Nanobody edits against a bacterial monooxygenase

Target, antibiotic biosynthesis monooxygenase from Pseudomonadota (possibly one domain of it): MKTPVLVFASFHPKQGKEEDVKDILMEMVVPSRAERGNLIYEFCEQVGTKNKEKIYHLIEKYEDKSALDQHKISNHYTNYRKNIEALLSRPIGVTDLKEIR

Starting nanobody, numbered sequentially rather than by an antibody scheme: QVQLVESGGGLVQAGGSLRLSCAASGFTTSGSIVGWYRQAPGKEREFVAAIRVDSGTTYYADSVKGRFTISRDNAKNTVYLQMNSLKPEDTAVYYCAVLIPAPGTDSLYDIYWGQGTQVTVSS

A model of the two together, with the target as the first chain:
């Protein structure tokens, strides 16, 4: 039986790095959605932020833990992780979620 | 401190076999994934195979399925890549990598890379 995995990720770019972060995350969308076990991969910008801060989010769903593993070992994932960390003002925020209904 | 030591690379004729080893230390094995990636001259690094340490679940790139087998020696903290039916297209530097859960989260992994070992497949 497959147990879906939901992940909510948040990205806070350093001042002046907002477009670089956006470009890296945008490039994740097509290859992540192409993964056999990916069910949802949405790249979002937060609205109504304080002081016009740019904050980005990923809303992700995978059919099971194995599908999430395949995402994390993929070429596009390892490349994005290599390039993005230095551009952020804080560590990537991740919230693991359980679907209630 | 995470330490990854690859070995087992070399020159081999097409159709031959090699076994790569990755000795890994300095991290908790719970929740970790150990993988092999390769980079041919002028190409981007690409995924080859991985194993989830705690469950033994394995993953393979389509280009190597049926030819390569990833395994782990529970006693030695060592991951092996058995490469059979090698082709000239398999020529690359092979890197061991470990994906370790980041502090304070179950869903974000830090990635550590080895130095690489050369595999050359002659025709």
């Amino acid at each position: 039986m497959k147990t879906p995995v939901l992940v909510f990720a948040s990205f806070h770019p350093k001042q002046g790095k907002e477009e670089d972060v956006k470009d890296i995350l945008m490039e994740m969308v097509v290859p992540s959605r192409a993964e056999r076990g990916n069910l949802i991969y949405e790249f979002c910008e937060q609205v109504g932020t304080k002081n016009k801060e740019k904050i980005y989010h990923l809303i992700e769903k995978y059919e099971d833990k194995s599908a999430l593993d395949q995402h994390k070992i993929s070429n596009h994932y390892t490349n994005y992780r290599k390039n993005i960390e230095a551009l952020l003002s804080r560590p990537i925020g991740v919230t693991d979620l359980k679907e209630i209904r | 401190q995470v330490q990854l030591v690859e070995s087992g690379g070399g020159l081999v004729q097409a159709g031959g076999s090699l076994r790569l080893s990755c000795a890994a230390s300095g991290f908790t094995t719970s929740g970790s994934i150990v993988g092999w990636y390769r980079q041919a001259p002028g190409k981007e690094r690409e995924f080859v195979a991985a194993i989830r340490v705690d469950s033994g679940t394995t993953y393979y790139a389509d280009s190597v399925k049926g030819r390569f087998t990833i395994s782990r020696d529970n006693a030695k903290n060592t991951v092996y890549l058995q490469m059979n039916s090698l082709k000239p297209e398999d020529t690359a530097v092979y890197y061991c990598a470990v994906l370790i859960p980041a502090p304070g989260t179950d869903s974000l992994y830090d990635i550590y890379w080895g130095q690489g070992t050369q595999v050359t497949v002659s025709s």

All structures and effects on binding described here come from computer prediction, not from laboratory measurement.

1. Problem: What does Arg52Asp, a charge reversal in the nanobody's CDR2, do to the starting design? Solution: Predicted affinity decreases. Arg52 forms a salt bridge with Asp69 on a target helix. Asp52 pairs with the target's Lys65 instead, but puts its negative charge beside Asp69, and the nanobody's Leu99 loses contact with target Lys72. The new salt bridge apparently cannot offset the lost one and the added repulsion. The starting design remains the parent sequence for the next step.

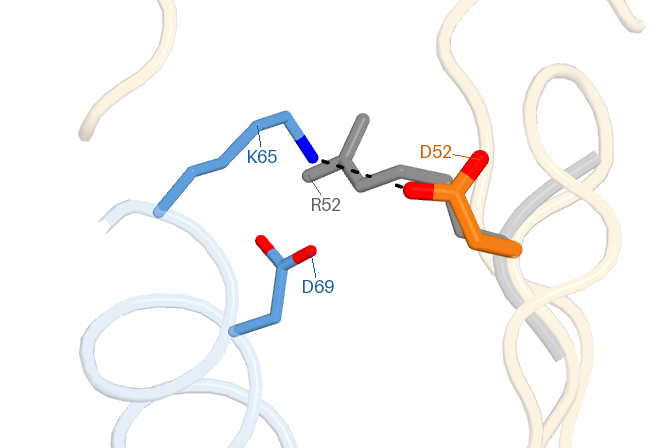
Arg52Asp near target Lys65 and Asp69, with the old side chain in gray, the new one in orange and target residues in blue. Here and below, any dashes link polar atoms that lie close in one sampled model; the text goes by what most predictions agree on, which may be fewer bonds.

2. Problem: How does the design respond to Ile33His in CDR1? Solution: It is a much poorer predicted binder. Ile33 rests against the target's Asp69 and Ile73, whereas the histidine variant cannot be placed on the target with confidence, so its contacts are unknown. A polar ring may be a poor substitute for an aliphatic side chain beside Ile73. Ile33 stays.

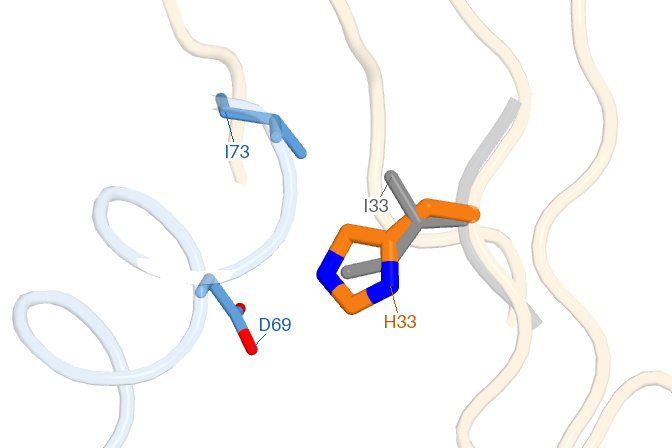
Ile33His, with the variant overlaid on the earlier design's pose, beside target Asp69 and Ile73.

3. Problem: What follows from Ser107Gln, which lengthens a polar side chain in CDR3? Solution: Predicted binding is essentially unchanged. Ser107 touches Val7 on a target strand, hydrogen-bonds to target Asp96 and makes a backbone hydrogen bond to target Lys72. Glutamine keeps only the backbone bond. The contacts do not explain why the other losses cost so little. The edit is not carried forward.

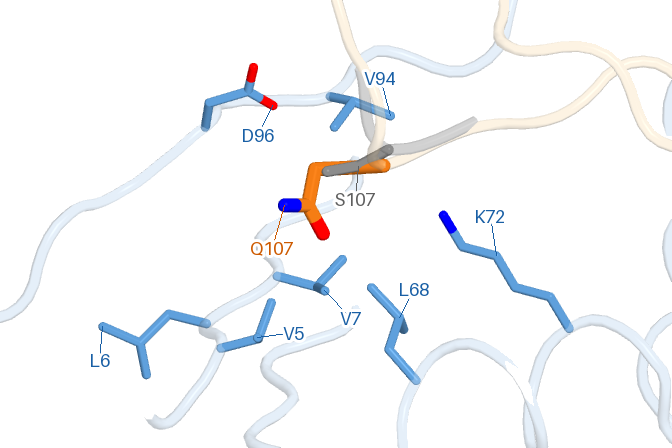
Ser107Gln among target residues including Val7, Lys72 and Asp96.

4. Problem: What happens with Ser107Thr at the same position? Solution: Predicted affinity increases. Threonine preserves the hydrogen bond to target Asp96 and the contact with Val7, and also reaches the target's Leu68, although the backbone bond to Lys72 drops out. Elsewhere, the nanobody's Arg52 now lies against target Lys65. Threonine's extra methyl group probably fills a little hydrophobic space while its hydroxyl remains available for bonding. This variant becomes the parent sequence.

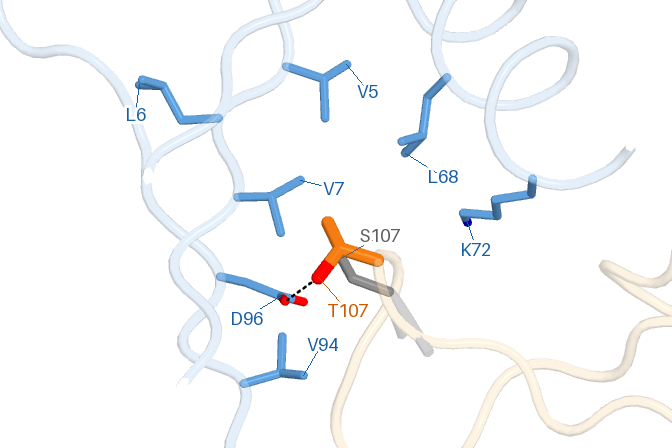
Ser107Thr with nearby target residues including Val7, Leu68, Lys72 and Asp96.

5. Problem: Does Ala102Glu, which adds a negative charge to CDR3, alter the prediction? Solution: Predicted affinity stays about the same. Neither alanine nor glutamate makes a lasting contact with the target, so the charge probably faces solvent. The nanobody's Thr105 gains a contact with target Val94, to no evident benefit. The parent sequence keeps Ala102.

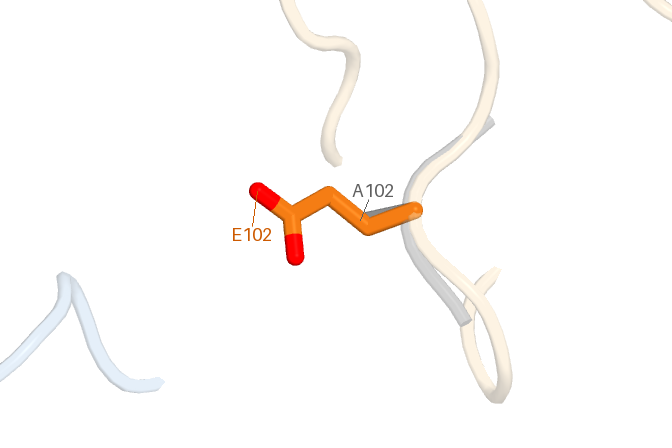
Ala102Glu, with no target residue near enough to be drawn.

6. Problem: What is the effect of Tyr109Arg in CDR3? Solution: The modelled interaction gets weaker. Tyr109 lies against the target's Lys72 and makes a backbone hydrogen bond to target Arg81. Arginine retains that bond but loses the Lys72 contact, and the nanobody's Asp106 moves away from target Asp96, giving up a backbone hydrogen bond. An aromatic ring likely suits the hydrocarbon stem of lysine better than another positive side chain does. Tyr109 is retained.

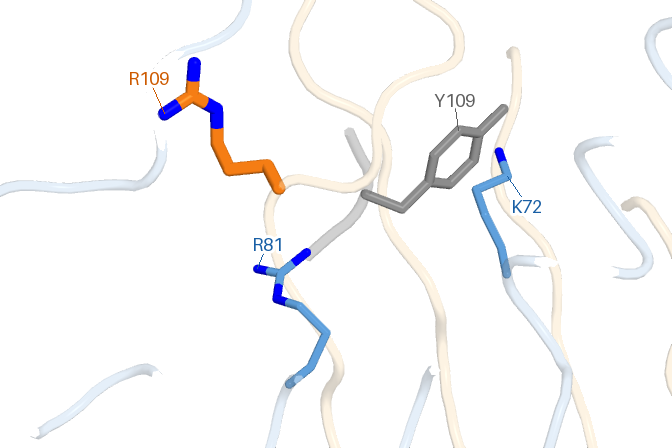
Tyr109Arg beside target Lys72 and Arg81.

7. Problem: How does Leu99Arg, near the start of CDR3, fare? Solution: Predicted binding is reduced. In the parent sequence, Leu99 touches the target's Lys72. Arginine keeps that contact, reaches Ile73, and hydrogen-bonds to Thr78 and the Lys72 backbone. Meanwhile, the nanobody's Tyr37 stops packing against target Ile73, and its Ile111 leaves target Tyr77 and Thr78. The new bonds may not repay the cost of partly burying a positive charge next to a lysine. The edit is dropped.

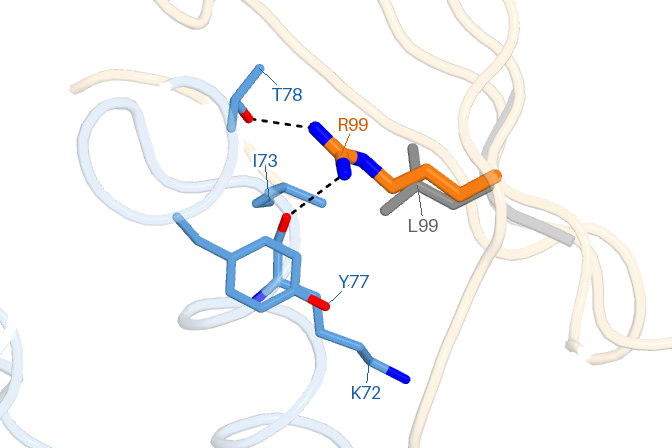
Leu99Arg with target Lys72, Ile73, Tyr77 and Thr78.

8. Problem: What comes of Arg52Tyr in CDR2? Solution: Predicted affinity falls sharply. Arg52 lies along the target's Lys65, despite their like charges, and forms a salt bridge with Asp69. The tyrosine variant has no reliable modelled placement, so no new contacts can be described. As in step 1, losing the positive partner for Asp69 is a plausible cause, though it does not explain the size of this drop. Arg52 stays.

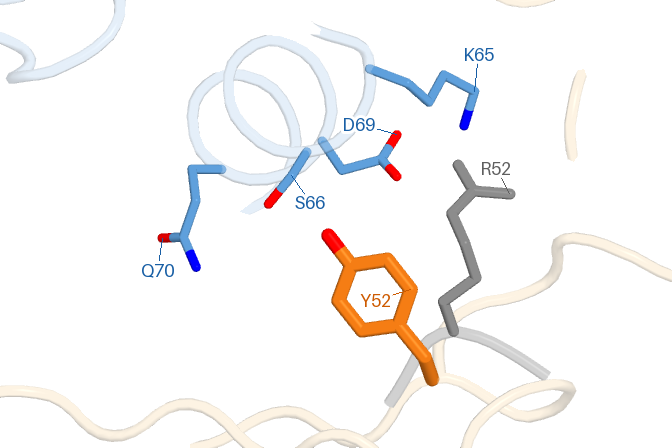
Arg52Tyr near target Lys65, Ser66, Asp69 and Gln70.

9. Problem: How does Tyr59Arg, also in CDR2, change the design? Solution: The modelled interaction gets much weaker. Tyr59 hydrogen-bonds to the target's Asp69 and lies across Asp69, Gln70 and Ile73. Arginine still touches Ile73 and hydrogen-bonds to target Ser66 and Gln70, but it does not engage Asp69, despite their opposite charges. The nanobody's Arg52 also loses its packing against target Lys65. A flat ring with a well-placed hydroxyl seems to fit this helix face better than a flexible, charged chain. The parent sequence is unchanged.

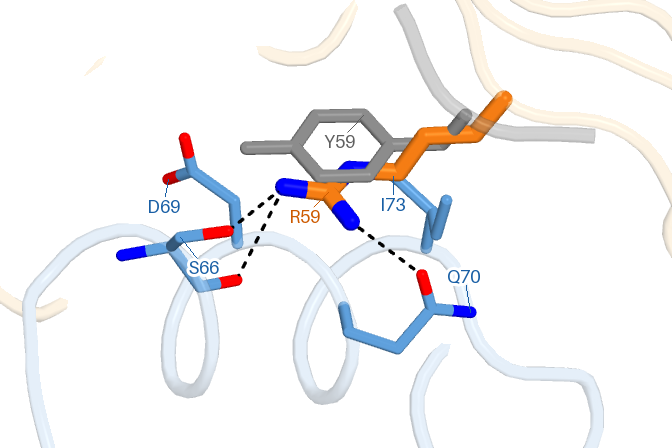
Tyr59Arg with target Ser66, Asp69, Gln70 and Ile73.

10. Problem: What does Thr107Trp, which puts a large aromatic side chain in CDR3, do? Solution: Predicted affinity is far lower. Tryptophan keeps threonine's contacts with target Val7, Leu68 and Asp96, extends to Val5 and Val94, and restores the backbone bond to Lys72. However, the nanobody loses packing between its Tyr37 and target Ile73, packing between its Arg52 and target Lys65, and the backbone bond from its Asp106 to target Asp96. The bulky ring may gain its local contacts by shifting the rest of the interface. Thr107 is kept.

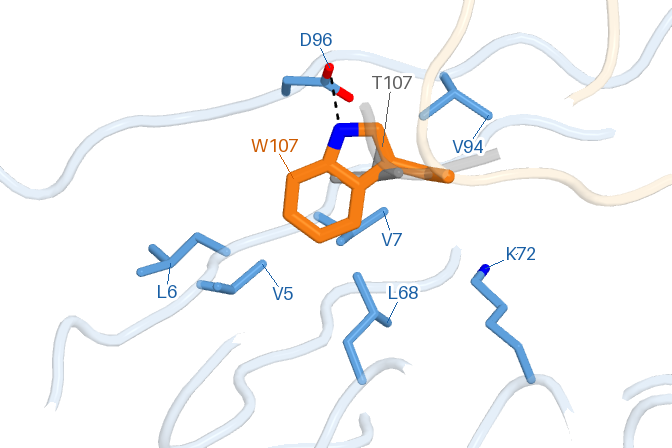
Thr107Trp among target residues including Val5, Val7, Leu68, Lys72, Val94 and Asp96.

11. Problem: What results from Leu99Phe in CDR3? Solution: The variant is a better predicted binder. Phenylalanine trades leucine's contact with target Lys72 for packing against Ile73 and Thr78, and the nanobody's Thr107 regains the backbone bond to Lys72. The nanobody's Tyr37 and Ile111 lose the same contacts as in step 7, so those losses alone cannot explain either outcome. An uncharged ring probably covers this largely nonpolar patch better than leucine or arginine does. The edit joins Ser107Thr in the parent sequence.

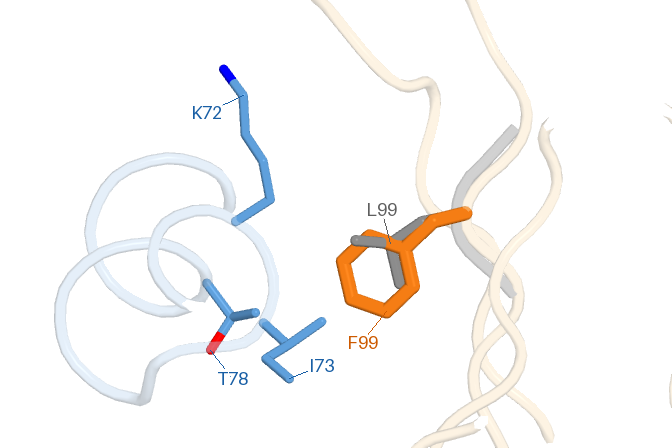
Leu99Phe beside target Lys72, Ile73 and Thr78.

12. Problem: What happens when Asp106Ser removes a charge from CDR3? Solution: Predicted binding is about the same. Asp106 makes a backbone hydrogen bond to the target's Asp96 while holding a like charge close to it. Serine keeps that bond, removes the repulsion and adds another hydrogen bond to Asp96. This looks favorable, and the contacts do not explain the lack of a gain. Asp106 stays in the parent sequence.

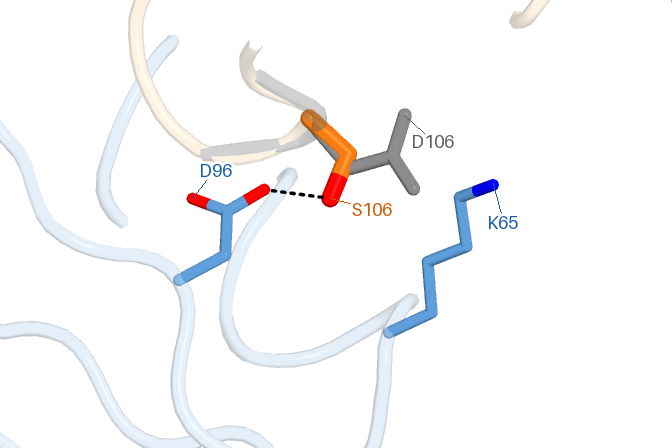
Asp106Ser with target Lys65 and Asp96.

13. Problem: How does Tyr109Arg fare now that the parent sequence carries Phe99? Solution: Predicted affinity decreases, as it does in step 6. Arginine again keeps the backbone bond to target Arg81 and loses tyrosine's packing against Lys72. The nanobody's Asp106 leaves target Asp96 for a salt bridge with Lys65, while its Thr107 gains contact with target Val94 but loses the backbone bond to Lys72. The repeated result suggests that the ring helps hold CDR3 in place. The edit is again set aside.

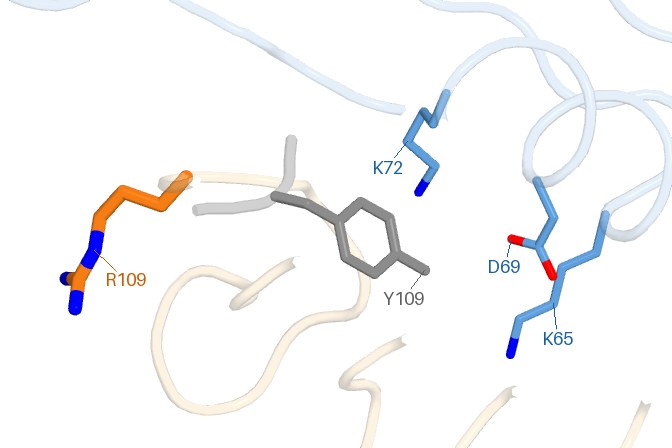
Tyr109Arg near target Lys65, Asp69 and Lys72.

14. Problem: What is the outcome of Gly104Tyr, in the middle of CDR3? Solution: Predicted binding is reduced. Gly104 only grazes the target's Asp96, whereas tyrosine hydrogen-bonds to the backbone of Ile92 in a target loop. That added bond gives no reason for a decline. One possibility is that CDR3 needs a backbone shape here that glycine adopts more easily than other residues. Gly104 is retained.

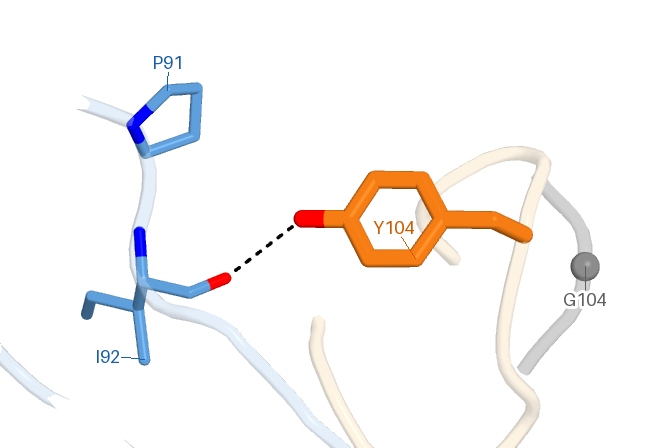
Gly104Tyr beside target Pro91 and Ile92.

15. Problem: What about Gly104Ala, which adds just a methyl group there? Solution: Predicted affinity is lower. Like glycine, alanine only brushes target Asp96, but the nanobody's Thr107 loses its backbone bond to target Lys72. Since a small and a large side chain both do worse, glycine's backbone freedom is a likelier explanation than bulk alone. The parent sequence stays as it is.

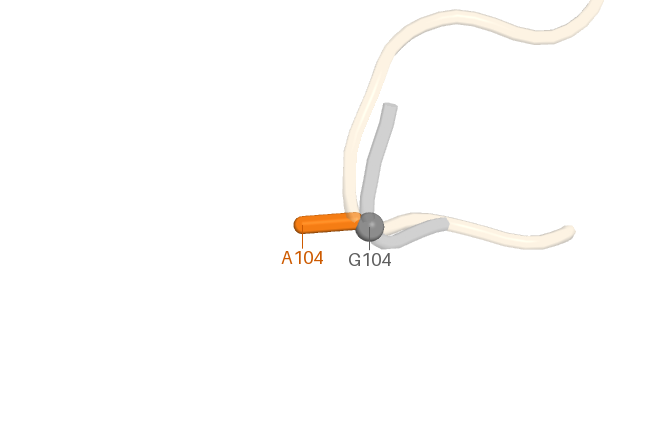
Gly104Ala, with no target residue within drawing range.

16. Problem: What does Arg52Trp in CDR2 do? Solution: The modelled interaction gets weaker. Tryptophan packs against target Asp69 and hydrogen-bonds to it, but gives up arginine's salt bridge and its contact with Lys65. The nanobody's Tyr59 loses its hold on Asp69, and its Ala50 leaves target Ile73. New contacts, from nanobody Ile33 to target Ile73 and from nanobody Tyr109 to target Lys65 and Asp69, evidently do not compensate. Every replacement tried for Arg52 removes the positive charge facing Asp69, which suggests that this pairing matters. Arg52 is kept.

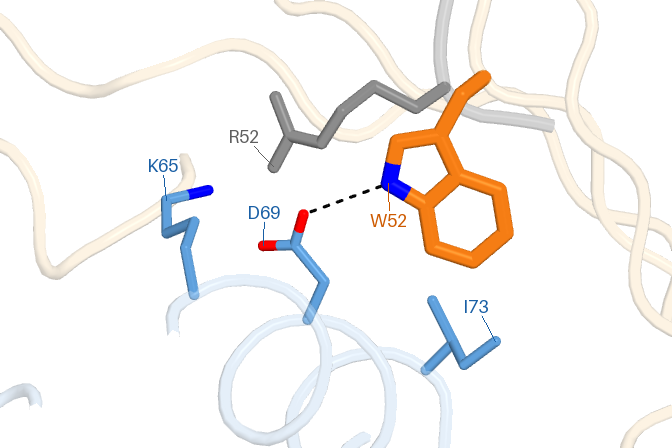
Arg52Trp with target Lys65, Asp69 and Ile73.

The best design overall is the one from step 11, carrying Leu99Phe/Ser107Thr. Its predicted affinity is much higher than that of the starting nanobody, and its interface is modelled with confidence.

Final sequence: QVQLVESGGGLVQAGGSLRLSCAASGFTTSGSIVGWYRQAPGKEREFVAAIRVDSGTTYYADSVKGRFTISRDNAKNTVYLQMNSLKPEDTAVYYCAVFIPAPGTDTLYDIYWGQGTQVTVSS

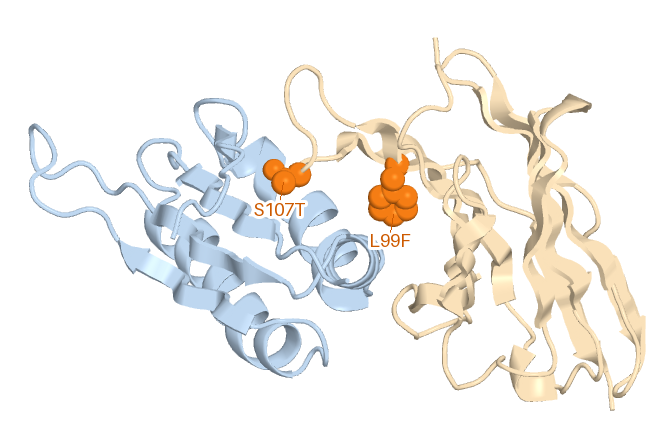
The whole final complex, with the target in pale blue, the nanobody in pale orange and the side chains that differ from the start as orange spheres.

The predictions favor a binder that covers the target's helical surface around Ile73 and Thr78 with nonpolar and aromatic side chains. Phe99 does this alongside Ala50 and the framework residues Tyr37, Phe47 and Trp113, although these four supporting positions are not tested by edits. Around target Asp69, the favored nanobody residues are a positive Arg52 for the salt bridge, an aromatic Tyr59 for packing and hydrogen bonding, and an aliphatic Ile33.

In CDR3, the predictions favor a small hydroxyl-bearing threonine at position 107, between target Val7 and Asp96, a tyrosine at 109 against target Lys72, and glycine at 104. Positions 102 and 106 tolerate the edits tried, without benefit. The predictions disfavor arginine at 59, 99 or 109, an acidic or aromatic residue at 52, histidine at 33, tryptophan at 107 and added side chains at 104. Extra hydrogen bonds or a larger local contact area do not by themselves raise predicted affinity against this target.